# Side-chain swaps in a minibinder for a MoaD/ThiS family protein

The target is a MoaD/ThiS family protein from unclassified Anaerolineae, or possibly one domain of it.

Target sequence: MNVNFYATLRLITGKKTVSLDHLPDGVTVREVLEECFKLYPALRAELMKNDQEMLGHVHFFVNGRDVPYLPDVLETRISRSDKLDVFPAVGGGSGWGNGW

Starting binder: PSEEIREMRKENLSVLLEKAKIMVQDVKTLNLSKEQKEARRVFIKYLINLAKQFGFPDLQKKFEDLLKEFDDFVSQ

Structure prediction before any mutation:
Amino acid sequence: MNVNFYATLRLITGKKTVSLDHLPDGVTVREVLEECFKLYPALRAELMKNDQEMLGHVHFFVNGRDVPYLPDVLETRISRSDKLDVFPAVGGGSGWGNGW
Amino acid sequence: PSEEIREMRKENLSVLLEKAKIMVQDVKTLNLSKEQKEARRVFIKYLINLAKQFGFPDLQKKFEDLLKEFDDFVSQ
């Protein structure tokens, strides 16, 4: 399954698309994020507020729908064919994720 | 900003425009709560401000048109 990273997240991953071909259909968004963090540990601080929540204004889209607006939030189940797009928060000045 | 940064910002906002279109469509077709609708409105307003800040008036106008579409529907 493929995860697309945008803006300054690409500085961490070195590429737009990270492939997680070992993950089966039916994994959760949380499981996808944890696999991404294993490959690129610096992503965690850019995307997560704590183990339960993403940072405000961070966006993980599943087929164009933002995870915080989905009923199951981080427990949303993913298909291998789903389009996954991840954007960092845009912070002013000294805020994190000032990477737009 | 460099030409590369400008093109990256334009690409990112163009992708987000497609996501914002889905958000407005979902408001029209789903029974969203008042809080769920307001969160989408806040996000569209955030995108308008980014397009303005980054200097993309065409994208800014497209996001503004979406906010108007949202507001016209919700206020009916």
């Amino acid at each position: 399954m493929n995860v697309n990273f945008y803006a300054t997240l690409r500085l961490i991953t070195g590429k737009k698309t990270v492939s997680l071909d070992h993950l089966p259909d039916g994994v959760t968004v949380r499981e996808v994020l944890e696999e991404c963090f294993k490959l690129y540990p610096a992503l965690r601080a850019e995307l997560m507020k704590n183990d339960q929540e993403m940072l405000g204004h961070v966006h993980f889209f599943v087929n164009g729908r933002d995870v915080p607006y989905l009923p199951d939030v981080l427990e949303t189940r993913i298909s291998r064919s789903d389009k996954l797009d991840v954007f960092p928060a845009v912070g002013g000045g000294s805020g994190w994720g000032n990477g737009w | 900003p460099s030409e590369e940064i400008r093109e990256m910002r334009k690409e990112n906002l163009s992708v987000l425009l497609e996501k914002a279109k889905i958000m407005v469509q979902d408001v029209k077709t789903l029974n969203l709560s008042k809080e769920q609708k307001e969160a989408r409105r806040v996000f569209i307003k955030y995108l308008i401000n980014l397009a303005k800040q980054f200097g993309f008036p065409d994208l800014q106008k497209k996001f503004e048109d979406l906010l108007k579409e949202f507001d016209d529907f919700v206020s009916q």

Every structure and binding outcome here comes from computation, not experiment.

## Sites on both binder helices

Q: The starting binder is the first reference, the design to beat. It has no reliable pose, so its contacts are unknown. How do I22Q in helix 1 and L50Y in helix 2 alter recognition of the target?

A: Predicted recognition worsens. This design also lacks a reliable pose, so contacts cannot explain why.

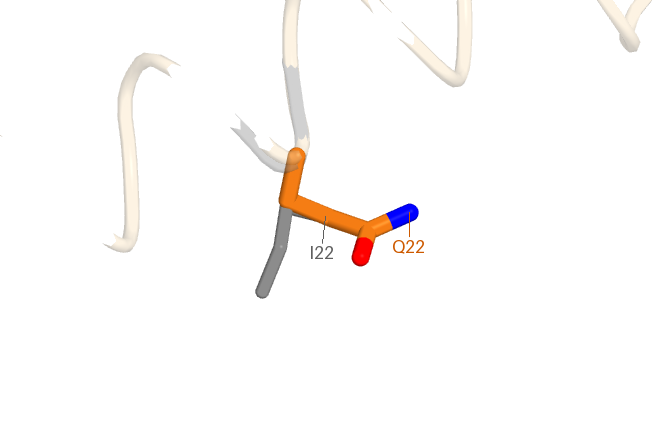
I22Q, with the old binder laid onto the new pose: old side chain gray, new orange, and no target residue (blue in other close-ups) near enough to draw. Here and below, any dashes link polar atoms that lie close in one sampled model; the discussion ignores those that don't recur across predictions.

Q: Is binding lost with K34E and N49S, both in helix 2?

A: No, predicted binding stays about the same. Placement remains uncertain, and neither swap is kept.

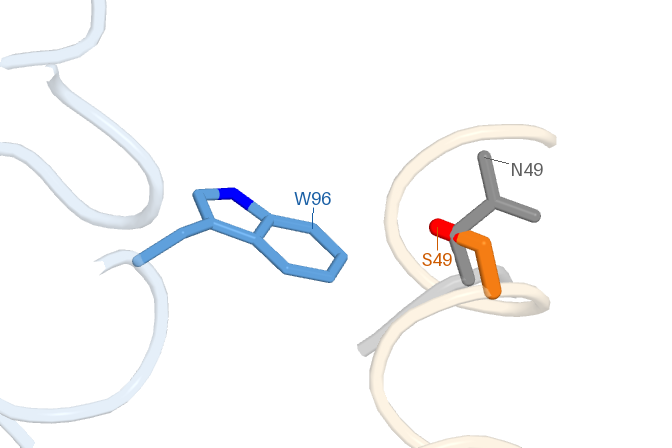
N49S with target Trp96.

Q: Weaker or stronger: the binder with R9L in helix 1 and A39V in helix 2?

A: Neither, by prediction. Two more hydrophobic side chains leave the pose unresolved, and the reference stands.

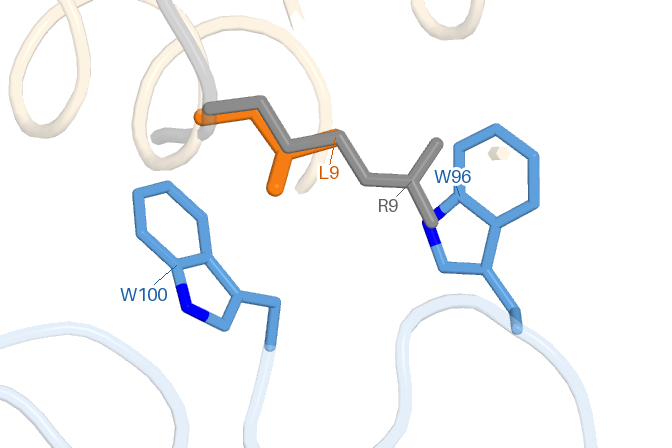
R9L with target Trp96 and Trp100.

Q: Do I22N in helix 1 and F43S in helix 2 give the target a stronger partner than the reference?

A: No, a weaker one is predicted. Both swaps remove hydrophobic bulk, which may matter for folding or binding, but no trustworthy pose shows how.

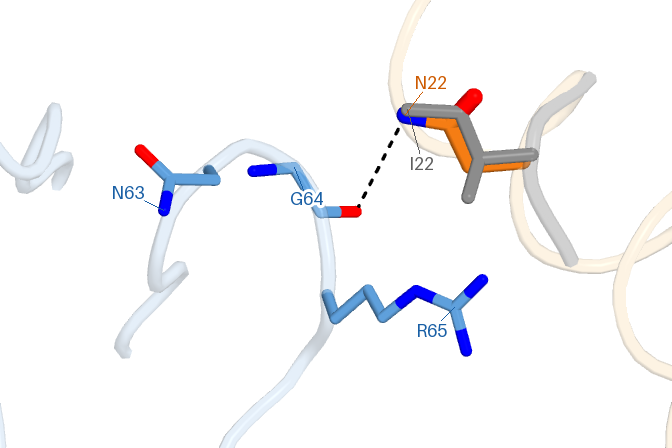
I22N with target Asn63, Gly64 and Arg65.

Q: Does F54Y, which adds a hydroxyl to a ring in helix 2, improve or worsen binding?

A: Neither; it looks neutral in the prediction. The pose stays uncertain, and the binder keeps Phe54.

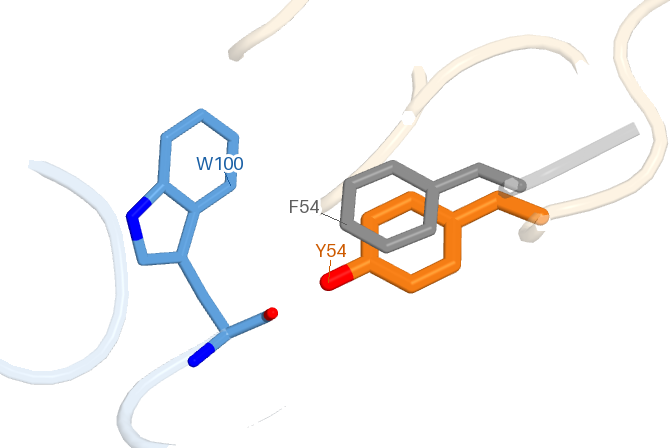
F54Y with target Trp100.

## Mainly along helix 1

Q: How does N12P, in helix 1, alter recognition?

A: Predicted recognition is essentially unchanged, and the swap is dropped. Proline often strains a helix, but a binder with no settled pose may have little to lose.

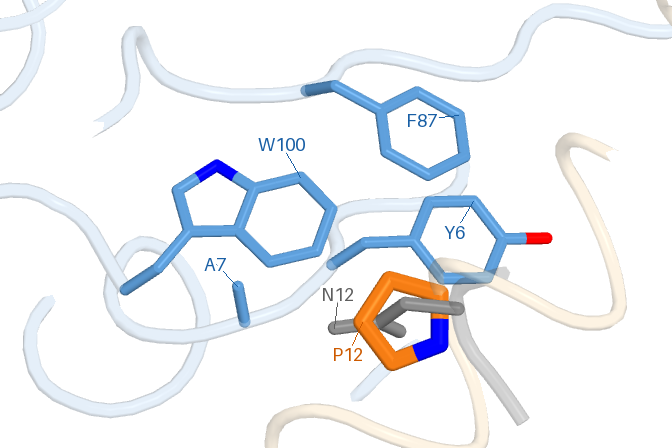
N12P with target Tyr6, Ala7, Phe87 and Trp100.

Q: Is binding lost with L16W and I22D, both in helix 1?

A: Yes, predicted binding declines, with no dependable contacts to interpret. Three designs that make binder Ile22 polar have now fared worse, suggesting a hydrophobic preference, though each carries a second swap.

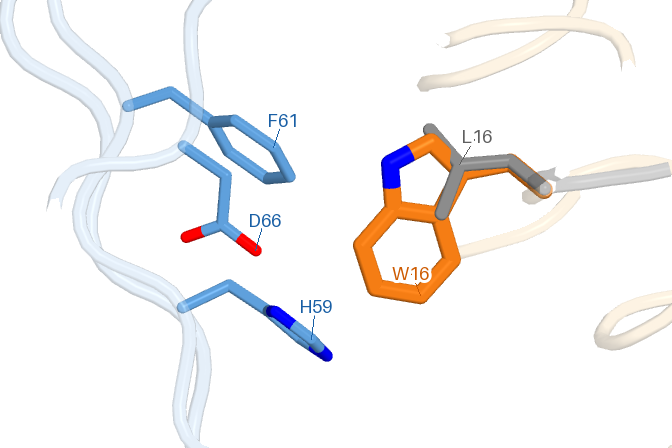
L16W with target His59, Phe61 and Asp66, the old binder laid onto the new pose.

Q: Weaker or stronger: the binder with R9H in helix 1 and F43I in helix 2?

A: Weaker, by prediction, and still without a clear pose. Both designs that replace binder Phe43 fare worse, so its ring may matter, although neither isolates it.

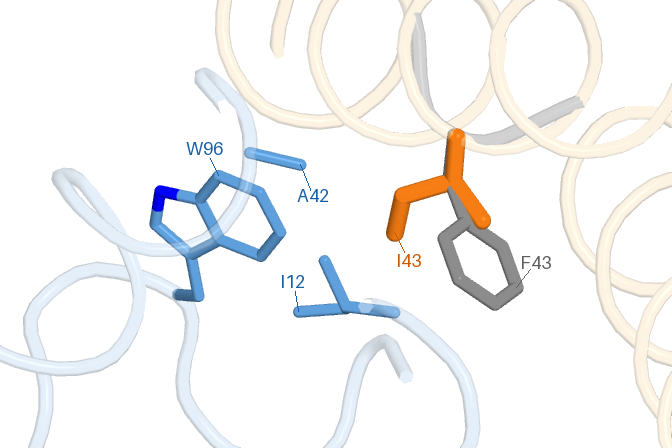
F43I with target Ile12, Ala42 and Trp96, the old binder laid onto the new pose.

Q: Does R9K alone give the target a stronger partner?

A: No, an equivalent one is predicted. Lysine preserves the positive charge, the pose remains undetermined, and the reference keeps Arg9.

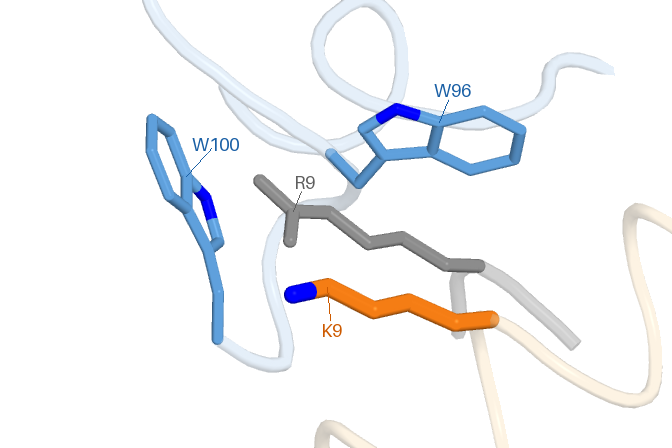
R9K with target Trp96 and Trp100.

Q: Do N12M and D26Q, both in helix 1, improve or worsen binding?

A: They worsen predicted binding. One removes a polar amide and the other a negative charge, but without a credible pose the cause stays open.

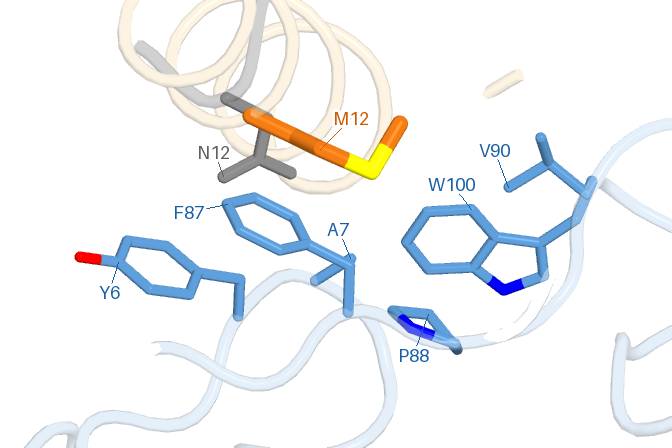
N12M with target Tyr6, Ala7, Phe87 and Trp100 among the residues drawn.

Q: How does K19P, replacing a helix 1 lysine whose contacts are unknown, alter recognition?

A: Predicted recognition improves greatly, and this design becomes the reference. The binder now takes a well-defined pose, with Pro19 against target Phe61 and Gly64. A compact, nonpolar ring probably suits this aromatic and glycine surface better than a long, charged chain does. Proline may also help by reshaping the helix.

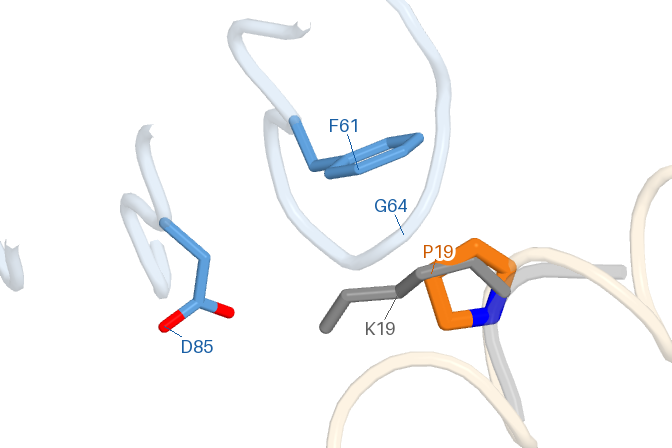
K19P with target Phe61, Gly64 and Asp85.

## Around the target's aromatic residues

Q: Binder Arg9 grazes target Trp100, while binder Leu47 in helix 2 makes no lasting target contact. Is binding lost with R9M and L47I?

A: No, predicted binding is preserved. Both new side chains rest on target Trp100, while binder Met23 meets target Phe61 and binder Gln36 meets target Tyr69. The added contacts bring no clear benefit, and neither swap is kept.

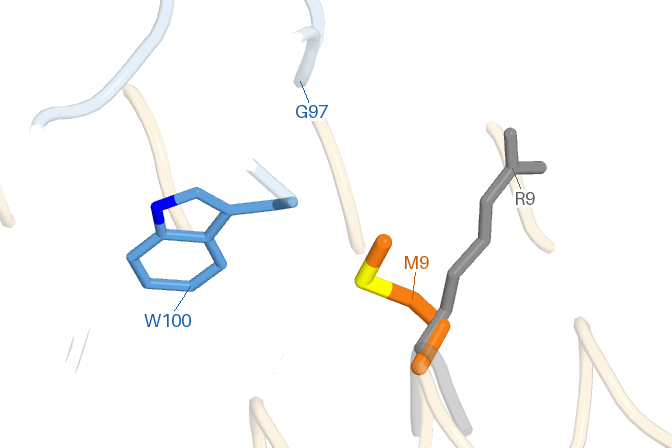
R9M with target Gly97 and Trp100.

Q: Leu50 in binder helix 2 has no consistent target contact. Weaker or stronger: the binder with L50K?

A: Neither, by prediction, so Leu50 stays. The lysine only brushes target Trp96 and Gly97, suggesting a peripheral position that can accommodate a charge.

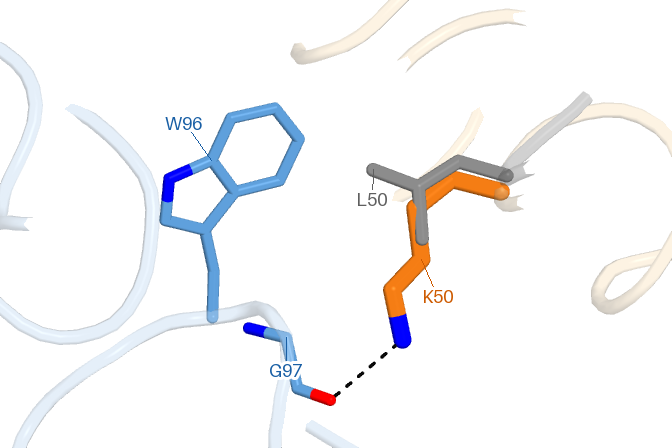
L50K with target Trp96 and Gly97.

Q: In helix 1, binder Glu11 forms salt bridges with target Arg10 and Lys16, and binder Leu16 lies against target Phe61, Phe87 and Trp100. Do E11S and L16T give the target a stronger partner?

A: No, a weaker one is predicted. Binder Ser11 holds no steady contact, and Thr16 retains only target Phe87. The pose shifts: binder Asn12 and Val15 leave Phe87, while binder Met23 and Gln36 reach target Phe61 and Tyr69, respectively. Lost charge pairing, poorer coverage of the aromatic rings by a small polar residue, or both could be responsible.

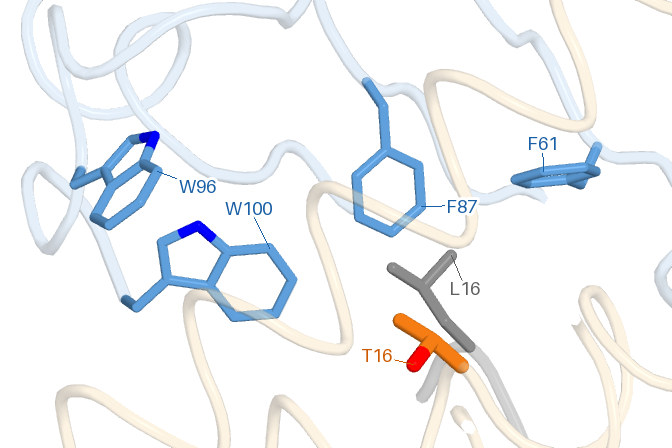
L16T with target Phe61, Phe87, Trp96 and Trp100.

Q: In helix 2, binder Arg40 leans on target Tyr69, and binder Tyr46 on target Val90. Do R40H and Y46H improve or worsen binding?

A: They improve predicted binding, and both join the reference. Each histidine keeps its predecessor's partner, and binder Gln36 now also touches Tyr69. The smaller side chains may fit these target loops more comfortably, but the contacts change too little to explain the gain, and neither swap can be credited alone.

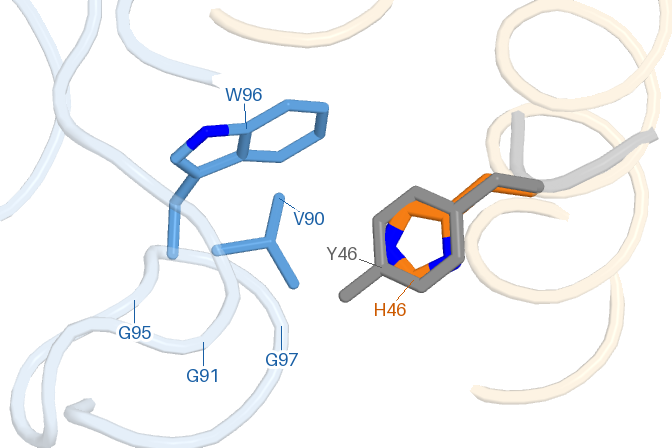
Y46H with target Val90, Gly91, Gly95, Trp96 and Gly97.

## The early turns of helix 1

Q: Binder Asn12 sits against target Ala7 and Trp100, while binder Glu18 has no steady partner on the target. How do N12D and E18K alter recognition?

A: Predicted recognition improves, making this design the reference. Binder Asp12 touches target Tyr6 and Trp100, hydrogen-bonds to the Ala7 backbone and forms a salt bridge with Arg10. Binder Lys18 just reaches target Asn63 and Gly64. Elsewhere, binder Leu13 gains contact with Trp100, and binder Glu11 loses both salt bridges. A short carboxylate serving both a backbone amide and an arginine plausibly helps, though the two swaps are not separated.

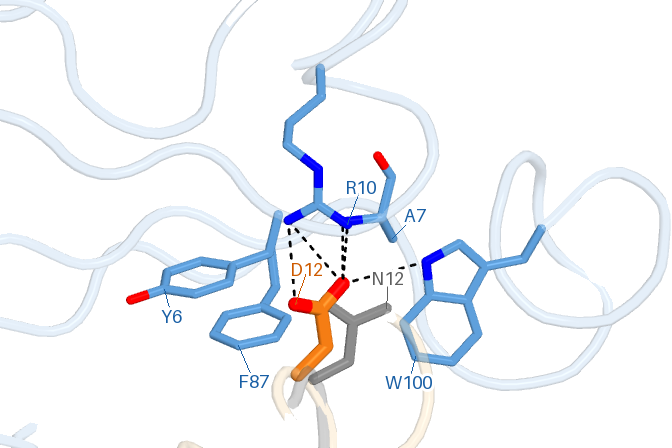
N12D with target Tyr6, Ala7, Arg10, Phe87 and Trp100.

Q: Binder Ile5 makes no persistent target contact, and binder Leu13 rests on target Trp100. Is binding lost with I5L and L13Y?

A: Yes, predicted binding declines sharply, and the reference stands. Binder Leu5 likewise finds no partner, while Tyr13 lies against target Trp96 instead of Trp100. Binder Asp12 loses its hydrogen bond to target Ala7, although binder Lys18 settles against target Asn63 and Gly64 and hydrogen-bonds to the Asn63 backbone. The bulkier tyrosine may disturb its neighbour Asp12, but I5L could also contribute.

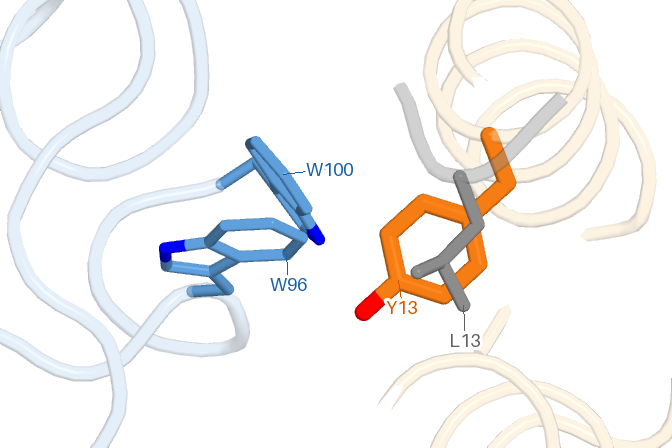
L13Y with target Trp96 and Trp100.

## The whole interface

The best design carries N12D, E18K, K19P, R40H and Y46H, and is predicted to bind far better than the starting binder.

Final binder: PSEEIREMRKEDLSVLLKPAKIMVQDVKTLNLSKEQKEAHRVFIKHLINLAKQFGFPDLQKKFEDLLKEFDDFVSQ

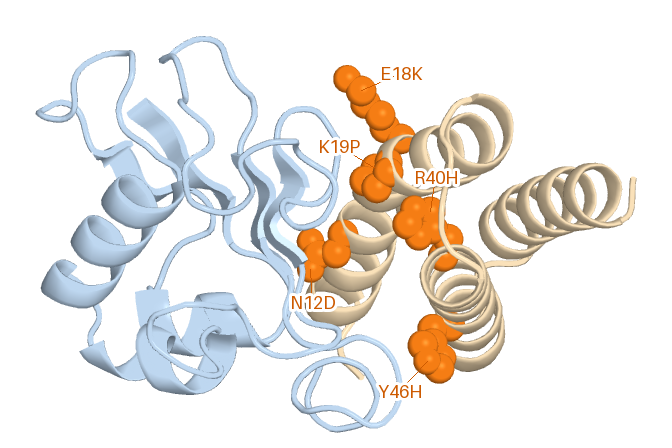
The final complex, with the target pale blue, the binder pale orange and side chains that differ from the start as orange spheres.

The predictions favor a nonpolar face on helix 1 that covers the target's aromatic residues. Binder Pro19, against target Phe61 and Gly64, has the clearest support, since its swap alone brings a large gain. Binder Leu16 covers target Phe61 and Phe87, Val15 covers target Tyr6 and Phe87, and Ile22 meets target Gly64 and Arg65. Acidic side chains flank this face, with binder Asp12 paired to target Arg10 and binder Asp26 to target Arg65.

On helix 2, the favored design presents rings: Phe43 against target His59, Phe61 and Val90, His40 against target Tyr69, and His46 against target Val90 and Gly91. Binder Leu32 and Gln36 also meet Tyr69, while binder Arg9, Leu13 and Phe54 gather around target Trp100. Binder positions 9 and 50 tolerate some variation.

Judging from paired swaps, the predictions argue against polar residues at binder position 22, loss of the Phe43 ring, threonine or tryptophan in place of Leu16, and tyrosine in place of Leu13. They favor modestly sized hydrophobic side chains on helix 1, with negative charges placed to meet the target's arginines.